# A nanobody against synaptopodin 2-like protein

The target was synaptopodin 2-like protein.

Target sequence: MGIGDYVCVTIGGGAPWGFRLQGGKEHKQPLQVTKVRKKSKACRAGLCEGDELISINSKPCSELTHSEAMQLIDGSSETLQILIKR

Starting nanobody, numbered sequentially like the target: EVQLLESGGGLVQAGDSLRLSCAASGRTSSILTMGWFRQAPGKEREFVAAIILVVNRIYYADSVKGRFTISRDNAKNTVYLQMNSLKPEDTAIYYCAALLPGPSIKLGEAGSYDYWGQGTQVTVSS

Co-folded model of the target and the binder:
């Protein structure tokens, strides 16, 4: 296993993106993908269940509550860029 | 369109310290990770340290952990490598590298990095 395995996923086409999250700052748990809808924009871009979100559009996820993360995701108009630890 | 310039290399004795700098210019807002690699004569380029800029998450090679510290200056697009307790086996050309977002990012692998500096020589005599 190499040092630091990451993926940067860019999802296009606007919301809805087709994935669900759990966790957040207020829960002291990492933001993680719990579900990716088949044939969704997120699925086609390569997002996977269990993926840990490190940043959303260059904003650190460790600083985001669950609702803040969802607001940032839903507020992205054309593209959503997510850094993921896998 | 990213340029990297290393500085701070030199000749020192075992046990000494050196601080390397890497100044990034150009399209620096696209940089995900800054890293340091080194290459001794006749050897492959090896990973030394990296920092994921958005989260300040840091990784070190086992051979330098506890002796080297990577850091950054948020205002200047500059990363540093503080090298303490230098040993003759640390002798190498030290390269700064920048990694852009992509679908397969392995911080310890030189092939993951998109831009490279020219390198700065560090020589540690016994």

Every structure here was computed, and every statement about binding was inferred from those models rather than measured.

## The target's Tyr6–Cys8 strand and its neighbours

The first mutant, G102R in the binder's CDR3, outperformed the starting design in silico. Arginine kept the backbone hydrogen bond that glycine had made with the target's Cys8. Nearby, binder Pro101 gained contact with target Gln81, while binder Ile105 lost contact with target Val7. The new side chain had no evident partner, so any benefit may have come through the shape of the loop. This mutant became the working design.

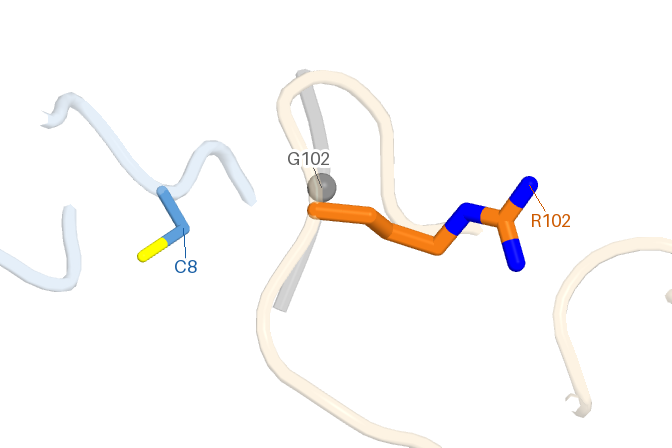
G102R beside target Cys8, with the old side chain in gray, the new one in orange and target residues in blue. Dashes in these pictures mark polar contacts in a single prediction; the text goes by what most predictions agree on, which may be fewer bonds.

I52L, in CDR2, was expected to enhance affinity. Isoleucine had rested against the target's Tyr6, whereas leucine reached both Tyr6 and Leu83, and binder Pro103 gained a backbone hydrogen bond to target Cys8. Leucine branches farther from the backbone, which plausibly helped it span the two hydrophobic side chains. The replacement was carried forward.

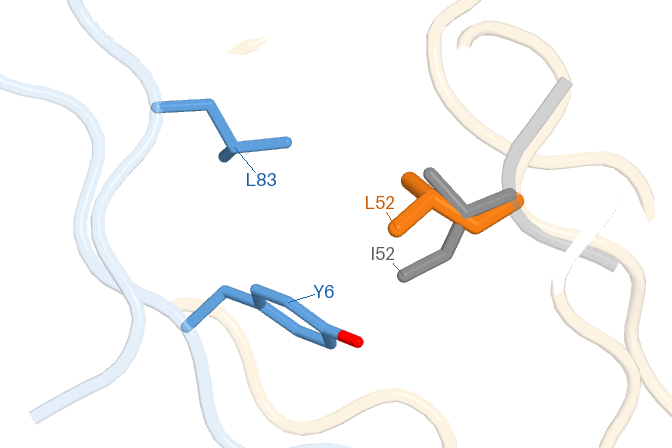
I52L with target Tyr6 and Leu83.

With R102I in CDR3, the mutant ranked far worse than the working design. The backbone bond to target Cys8 disappeared, and isoleucine only grazed that residue. A side chain branched at its β-carbon restricts the backbone and may have disfavoured the bonding geometry. Arg102 was retained.

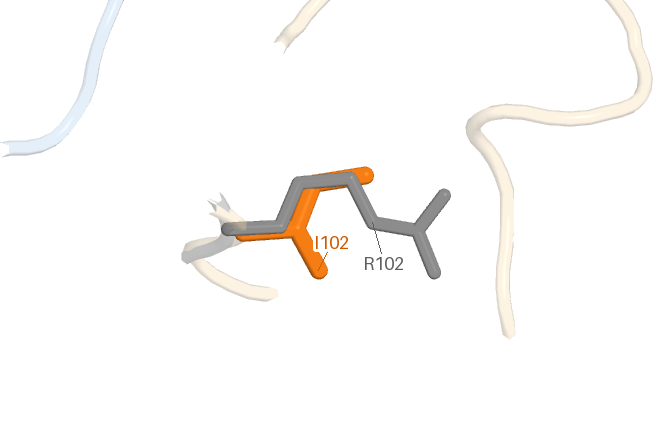
R102I, with no target residue near enough to be drawn.

## CDR2 at the target's Ser55–Pro60 segment

The V54N mutant was less likely to bind, by the model, and was set aside. The binder's valine had lain against target Ser55 and Pro60; asparagine exchanged these contacts for a hydrogen bond to the backbone of target Ser58. Binder Arg57 gained contact with target Ile54, but binder Leu52 lost target Leu83. The polar bond apparently did not repay the lost nonpolar contact, perhaps because an amide must shed water to form it.

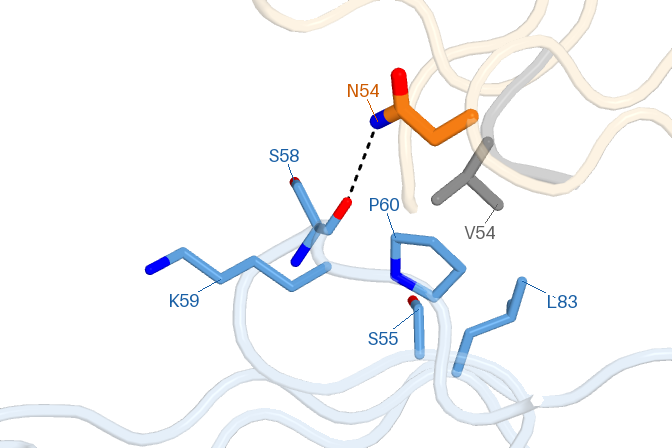
V54N with target Ser55, Ser58, Lys59, Pro60 and Leu83.

## CDR3 along the target's N-terminal stretch

I105Q underperformed the working design in silico by a wide margin. Glutamine preserved the binder's backbone hydrogen bond with target Tyr6 but gave up isoleucine's side-chain contact with it. Backbone pairing alone therefore seemed insufficient, and the aromatic residue probably needed a nonpolar neighbour. Ile105 stayed.

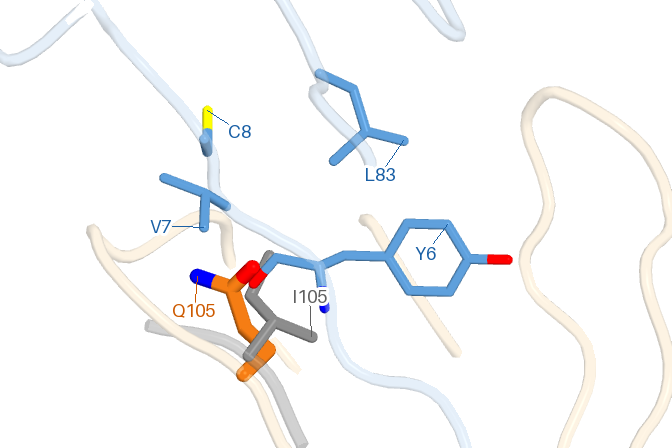
I105Q with target Tyr6, Val7, Cys8 and Leu83.

The binder replacement R102V ranked worse and was not kept. Like isoleucine, valine lost the backbone bond to target Cys8 and made only marginal contact. This was consistent with a cost of β-branching, although the contacts did not explain why valine's penalty was the smaller.

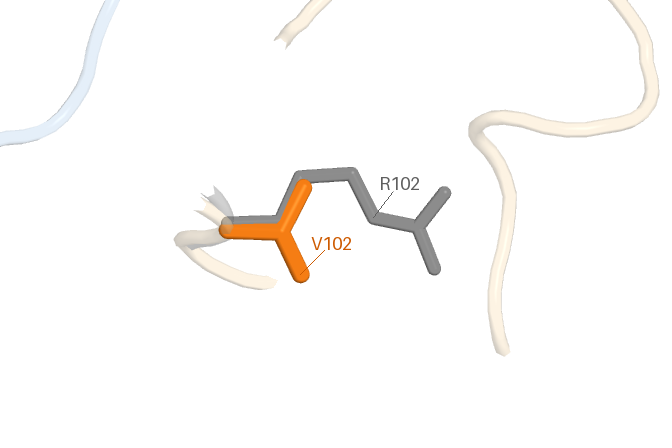
R102V, with no target residue within drawing range.

L107R made the binder much less likely to bind, by the model. Leucine had formed backbone hydrogen bonds with target Ile3 and Gly4 while nestling against Gly4 and Tyr6. With arginine, the complex could not be modelled reliably, so no new contacts could be assigned. A long, charged side chain was presumably ill suited to this nonpolar site, and leucine was retained.

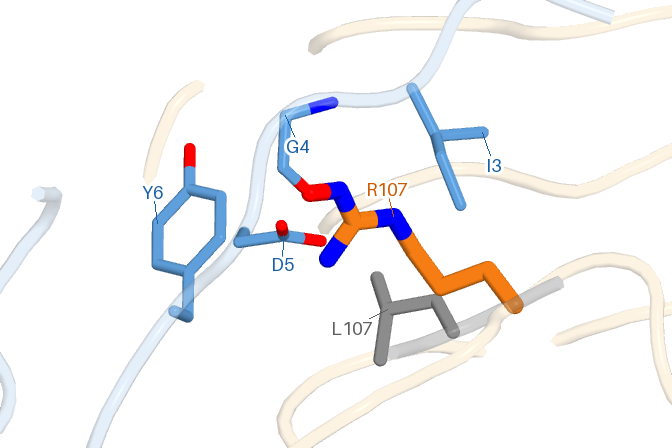
L107R with target Ile3, Gly4, Asp5 and Tyr6.

At the next binder position, G108L ranked better than the working design. Glycine had offered target Ile3 a backbone hydrogen bond, which leucine traded for side-chain contact. Binder Phe47, in the framework, lost its contact with Ile3, and binder Leu107 lost its backbone bond to that residue. Covering the hydrophobic Ile3 with leucine apparently outweighed these losses. The replacement joined the working design, in which binder Arg102 now only skimmed target Cys8.

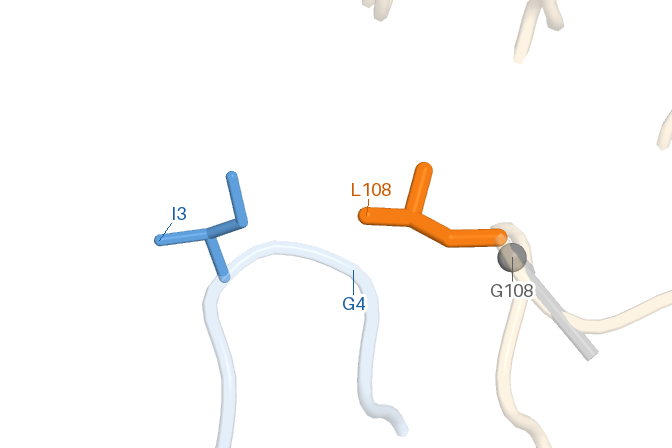
G108L with target Ile3 and Gly4.

I105L was expected to reduce affinity and was discarded. Both isomers made the backbone bond and the side-chain contact with target Tyr6, but in the mutant, binder Leu108 no longer reached target Ile3. The altered branching may have shifted the loop, suggesting that shape mattered here as well as hydrophobicity.

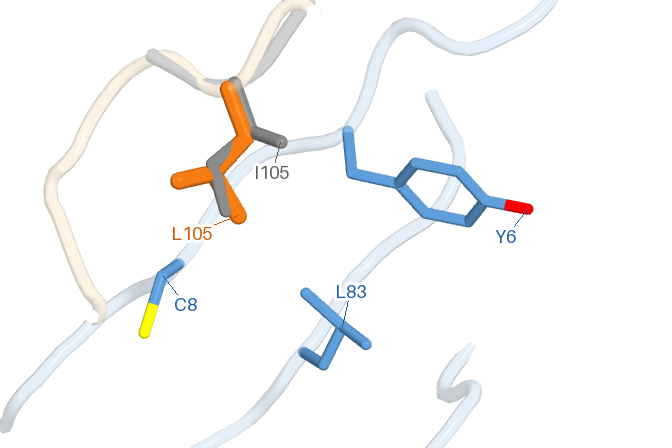
I105L with target Tyr6, Cys8 and Leu83.

The mutant carrying R102Y ranked far worse, so the binder kept its arginine. Tyrosine, like arginine in this background, scarcely met target Cys8, and the contacts offered no explanation. Since tyrosine is not β-branched, branching could not be the whole account of this position.

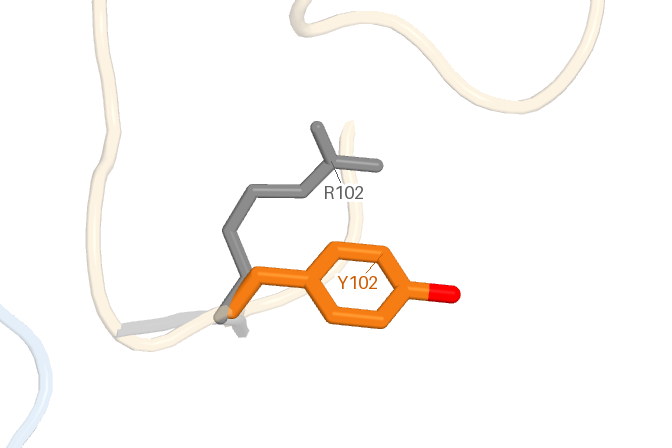
R102Y, with no target residue close enough to appear.

A large loss of affinity was predicted for L107F, which was dropped. Phenylalanine reproduced the binder leucine's backbone bond to target Gly4 and its contacts with Gly4 and Tyr6. The unchanged partners left the cause unclear, though a rigid ring may have fitted less well. Together with the arginine result, this suggested a preference for a medium-sized aliphatic residue.

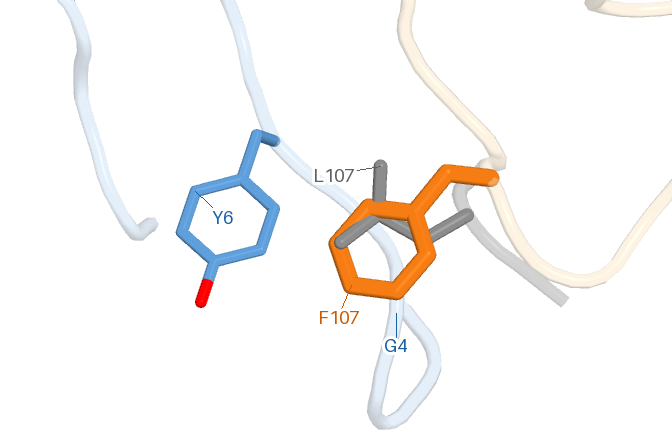
L107F with target Gly4 and Tyr6.

## CDR2 around the target's Ile54 and Pro60

V54M fell far below the working design in silico. Methionine touched target Ser55, Ser58 and Pro60, as valine did in this background. Binder Arg57 gained a salt bridge to target Glu52, while binder Leu108 lost target Ile3. The longer side chain may have displaced the nanobody at a cost that the salt bridge could not offset. Compact, nonpolar Val54, preferred over both asparagine and methionine, was kept.

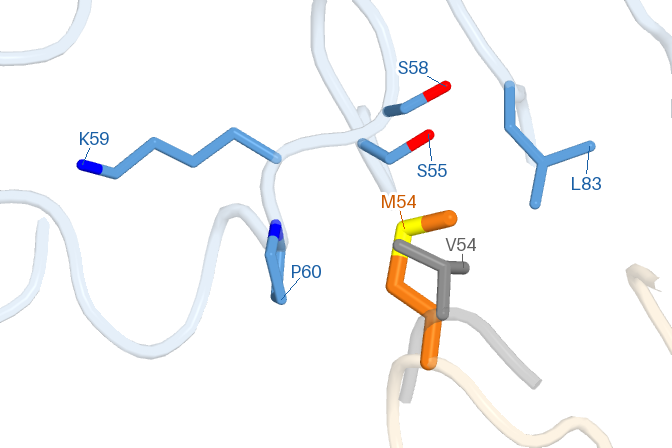
V54M with target Ser55, Ser58, Lys59, Pro60 and Leu83.

Next door in the binder, V55Q ranked worse and was not adopted. Glutamine maintained valine's contact with target Ile54 and added a hydrogen bond to its backbone. However, binder Val54 lost contact with target Ser58, and binder Arg57 lost its hydrogen bond to target Tyr6. As with V54N, a new polar bond seemed to come at the expense of neighbouring interactions.

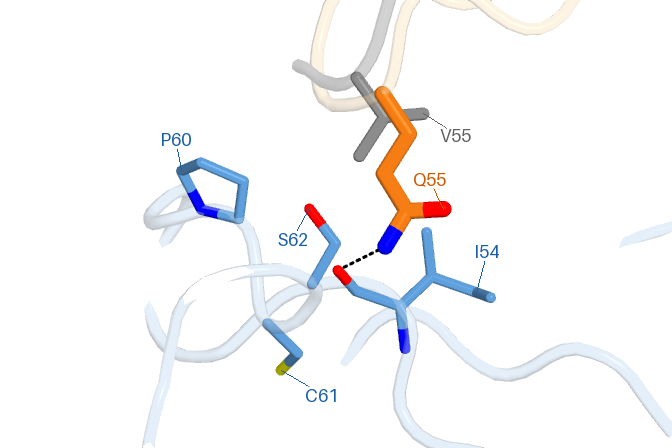
V55Q with target Ile54, Pro60, Cys61 and Ser62.

## CDR3 beside the target's Tyr6–Val9 segment

P103Y performed about as well as the working design in silico. Tyrosine kept the binder proline's backbone bond with target Cys8, added contacts with target Val7, Val9 and Gly46, and formed a hydrogen bond to target Arg86. These gains may have been balanced by the loss of proline's rigidity. With no predicted advantage to the change, Pro103 remained.

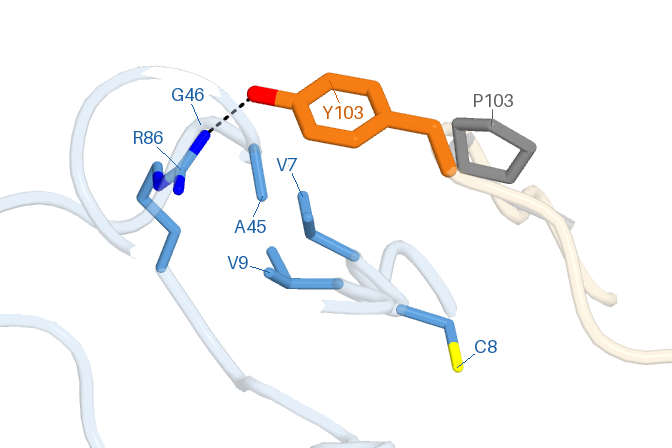
P103Y with target Val7, Cys8, Val9, Ala45, Gly46 and Arg86.

By the model, the I105F mutant was far less likely to bind. Phenylalanine kept the backbone bond and side-chain contact with target Tyr6 and also reached target Leu83. The ring may have crowded a region already occupied by binder Leu32 and Leu52. Isoleucine, favoured over polar, isomeric and aromatic alternatives, was retained.

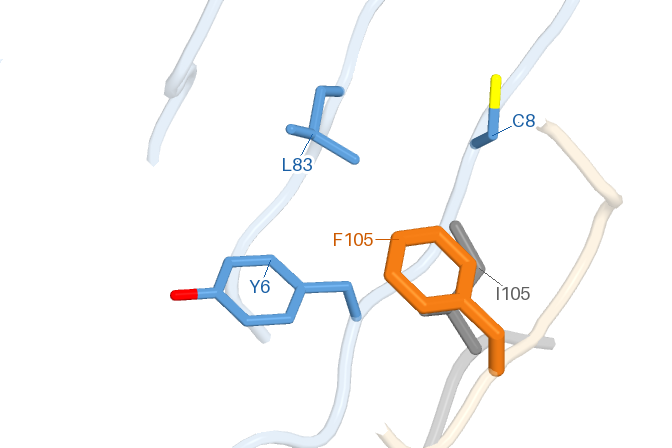
I105F with target Tyr6, Cys8 and Leu83.

The reversion R102G underperformed in silico and was not carried forward. Where the binder's arginine had hardly engaged target Cys8, glycine restored the backbone bond, and binder Ile105 gained contacts with target Val7 and Cys8. Binder Pro103, however, lost its own bond to Cys8. Arginine had thus outranked glycine in two backgrounds, whether or not it bonded to Cys8 itself. An effect on loop conformation or overall charge was possible, but the contacts did not settle the matter.

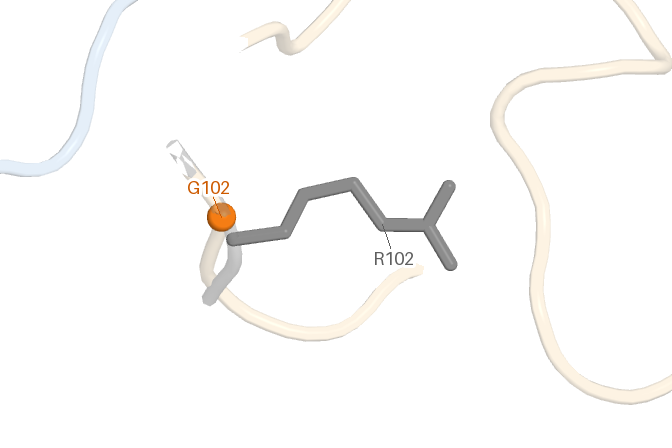
R102G, with no target residue near enough to be shown.

## The interface as a whole

The best design combined G102R, I52L and G108L. It ranked far better than the starting nanobody, and its interface was predicted with confidence.

Final sequence: EVQLLESGGGLVQAGDSLRLSCAASGRTSSILTMGWFRQAPGKEREFVAAILLVVNRIYYADSVKGRFTISRDNAKNTVYLQMNSLKPEDTAIYYCAALLPRPSIKLLEAGSYDYWGQGTQVTVSS

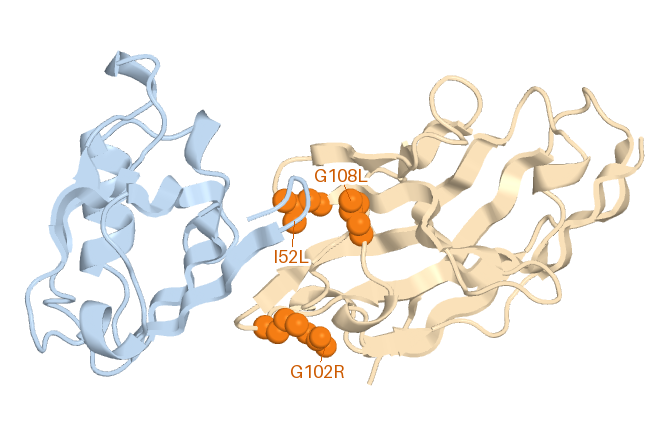
The whole final complex, with the target in pale blue, the binder in pale orange and the side chains that differ from the start as orange spheres.

The predictions favoured a binder whose CDR3 paired with the target's N-terminal backbone, through Pro103 to target Cys8, Ile105 to target Tyr6 and Leu107 to target Gly4. Target Tyr6 was the hub, contacted by binder Leu52, Ile105 and Leu107 and hydrogen-bonded by binder Arg57 and Tyr59. Binder Lys106 formed a salt bridge with target Asp5, and binder Leu32 in CDR1 contacted target Leu83, although positions 32, 57, 59 and 106 were never varied.

The preferred binder side chains were mostly aliphatic and closely sized: leucine at 52 to span target Tyr6 and Leu83, isoleucine at 105, leucine at 107, and leucine at 108 to cover target Ile3. Small valines at binder positions 54 and 55 suited the target's surface from Ile54 to Pro60. Arginine was the best residue tried at binder position 102, while 103 accepted either proline or tyrosine.

The models argued against the polar or charged replacements tried at binder positions 54, 55, 105 and 107, against methionine at 54 and phenylalanine at 105 or 107, and against glycine, valine, isoleucine or tyrosine at 102. On this target, they favoured a close nonpolar fit around the paired backbones over extra bulk or an added side-chain hydrogen bond.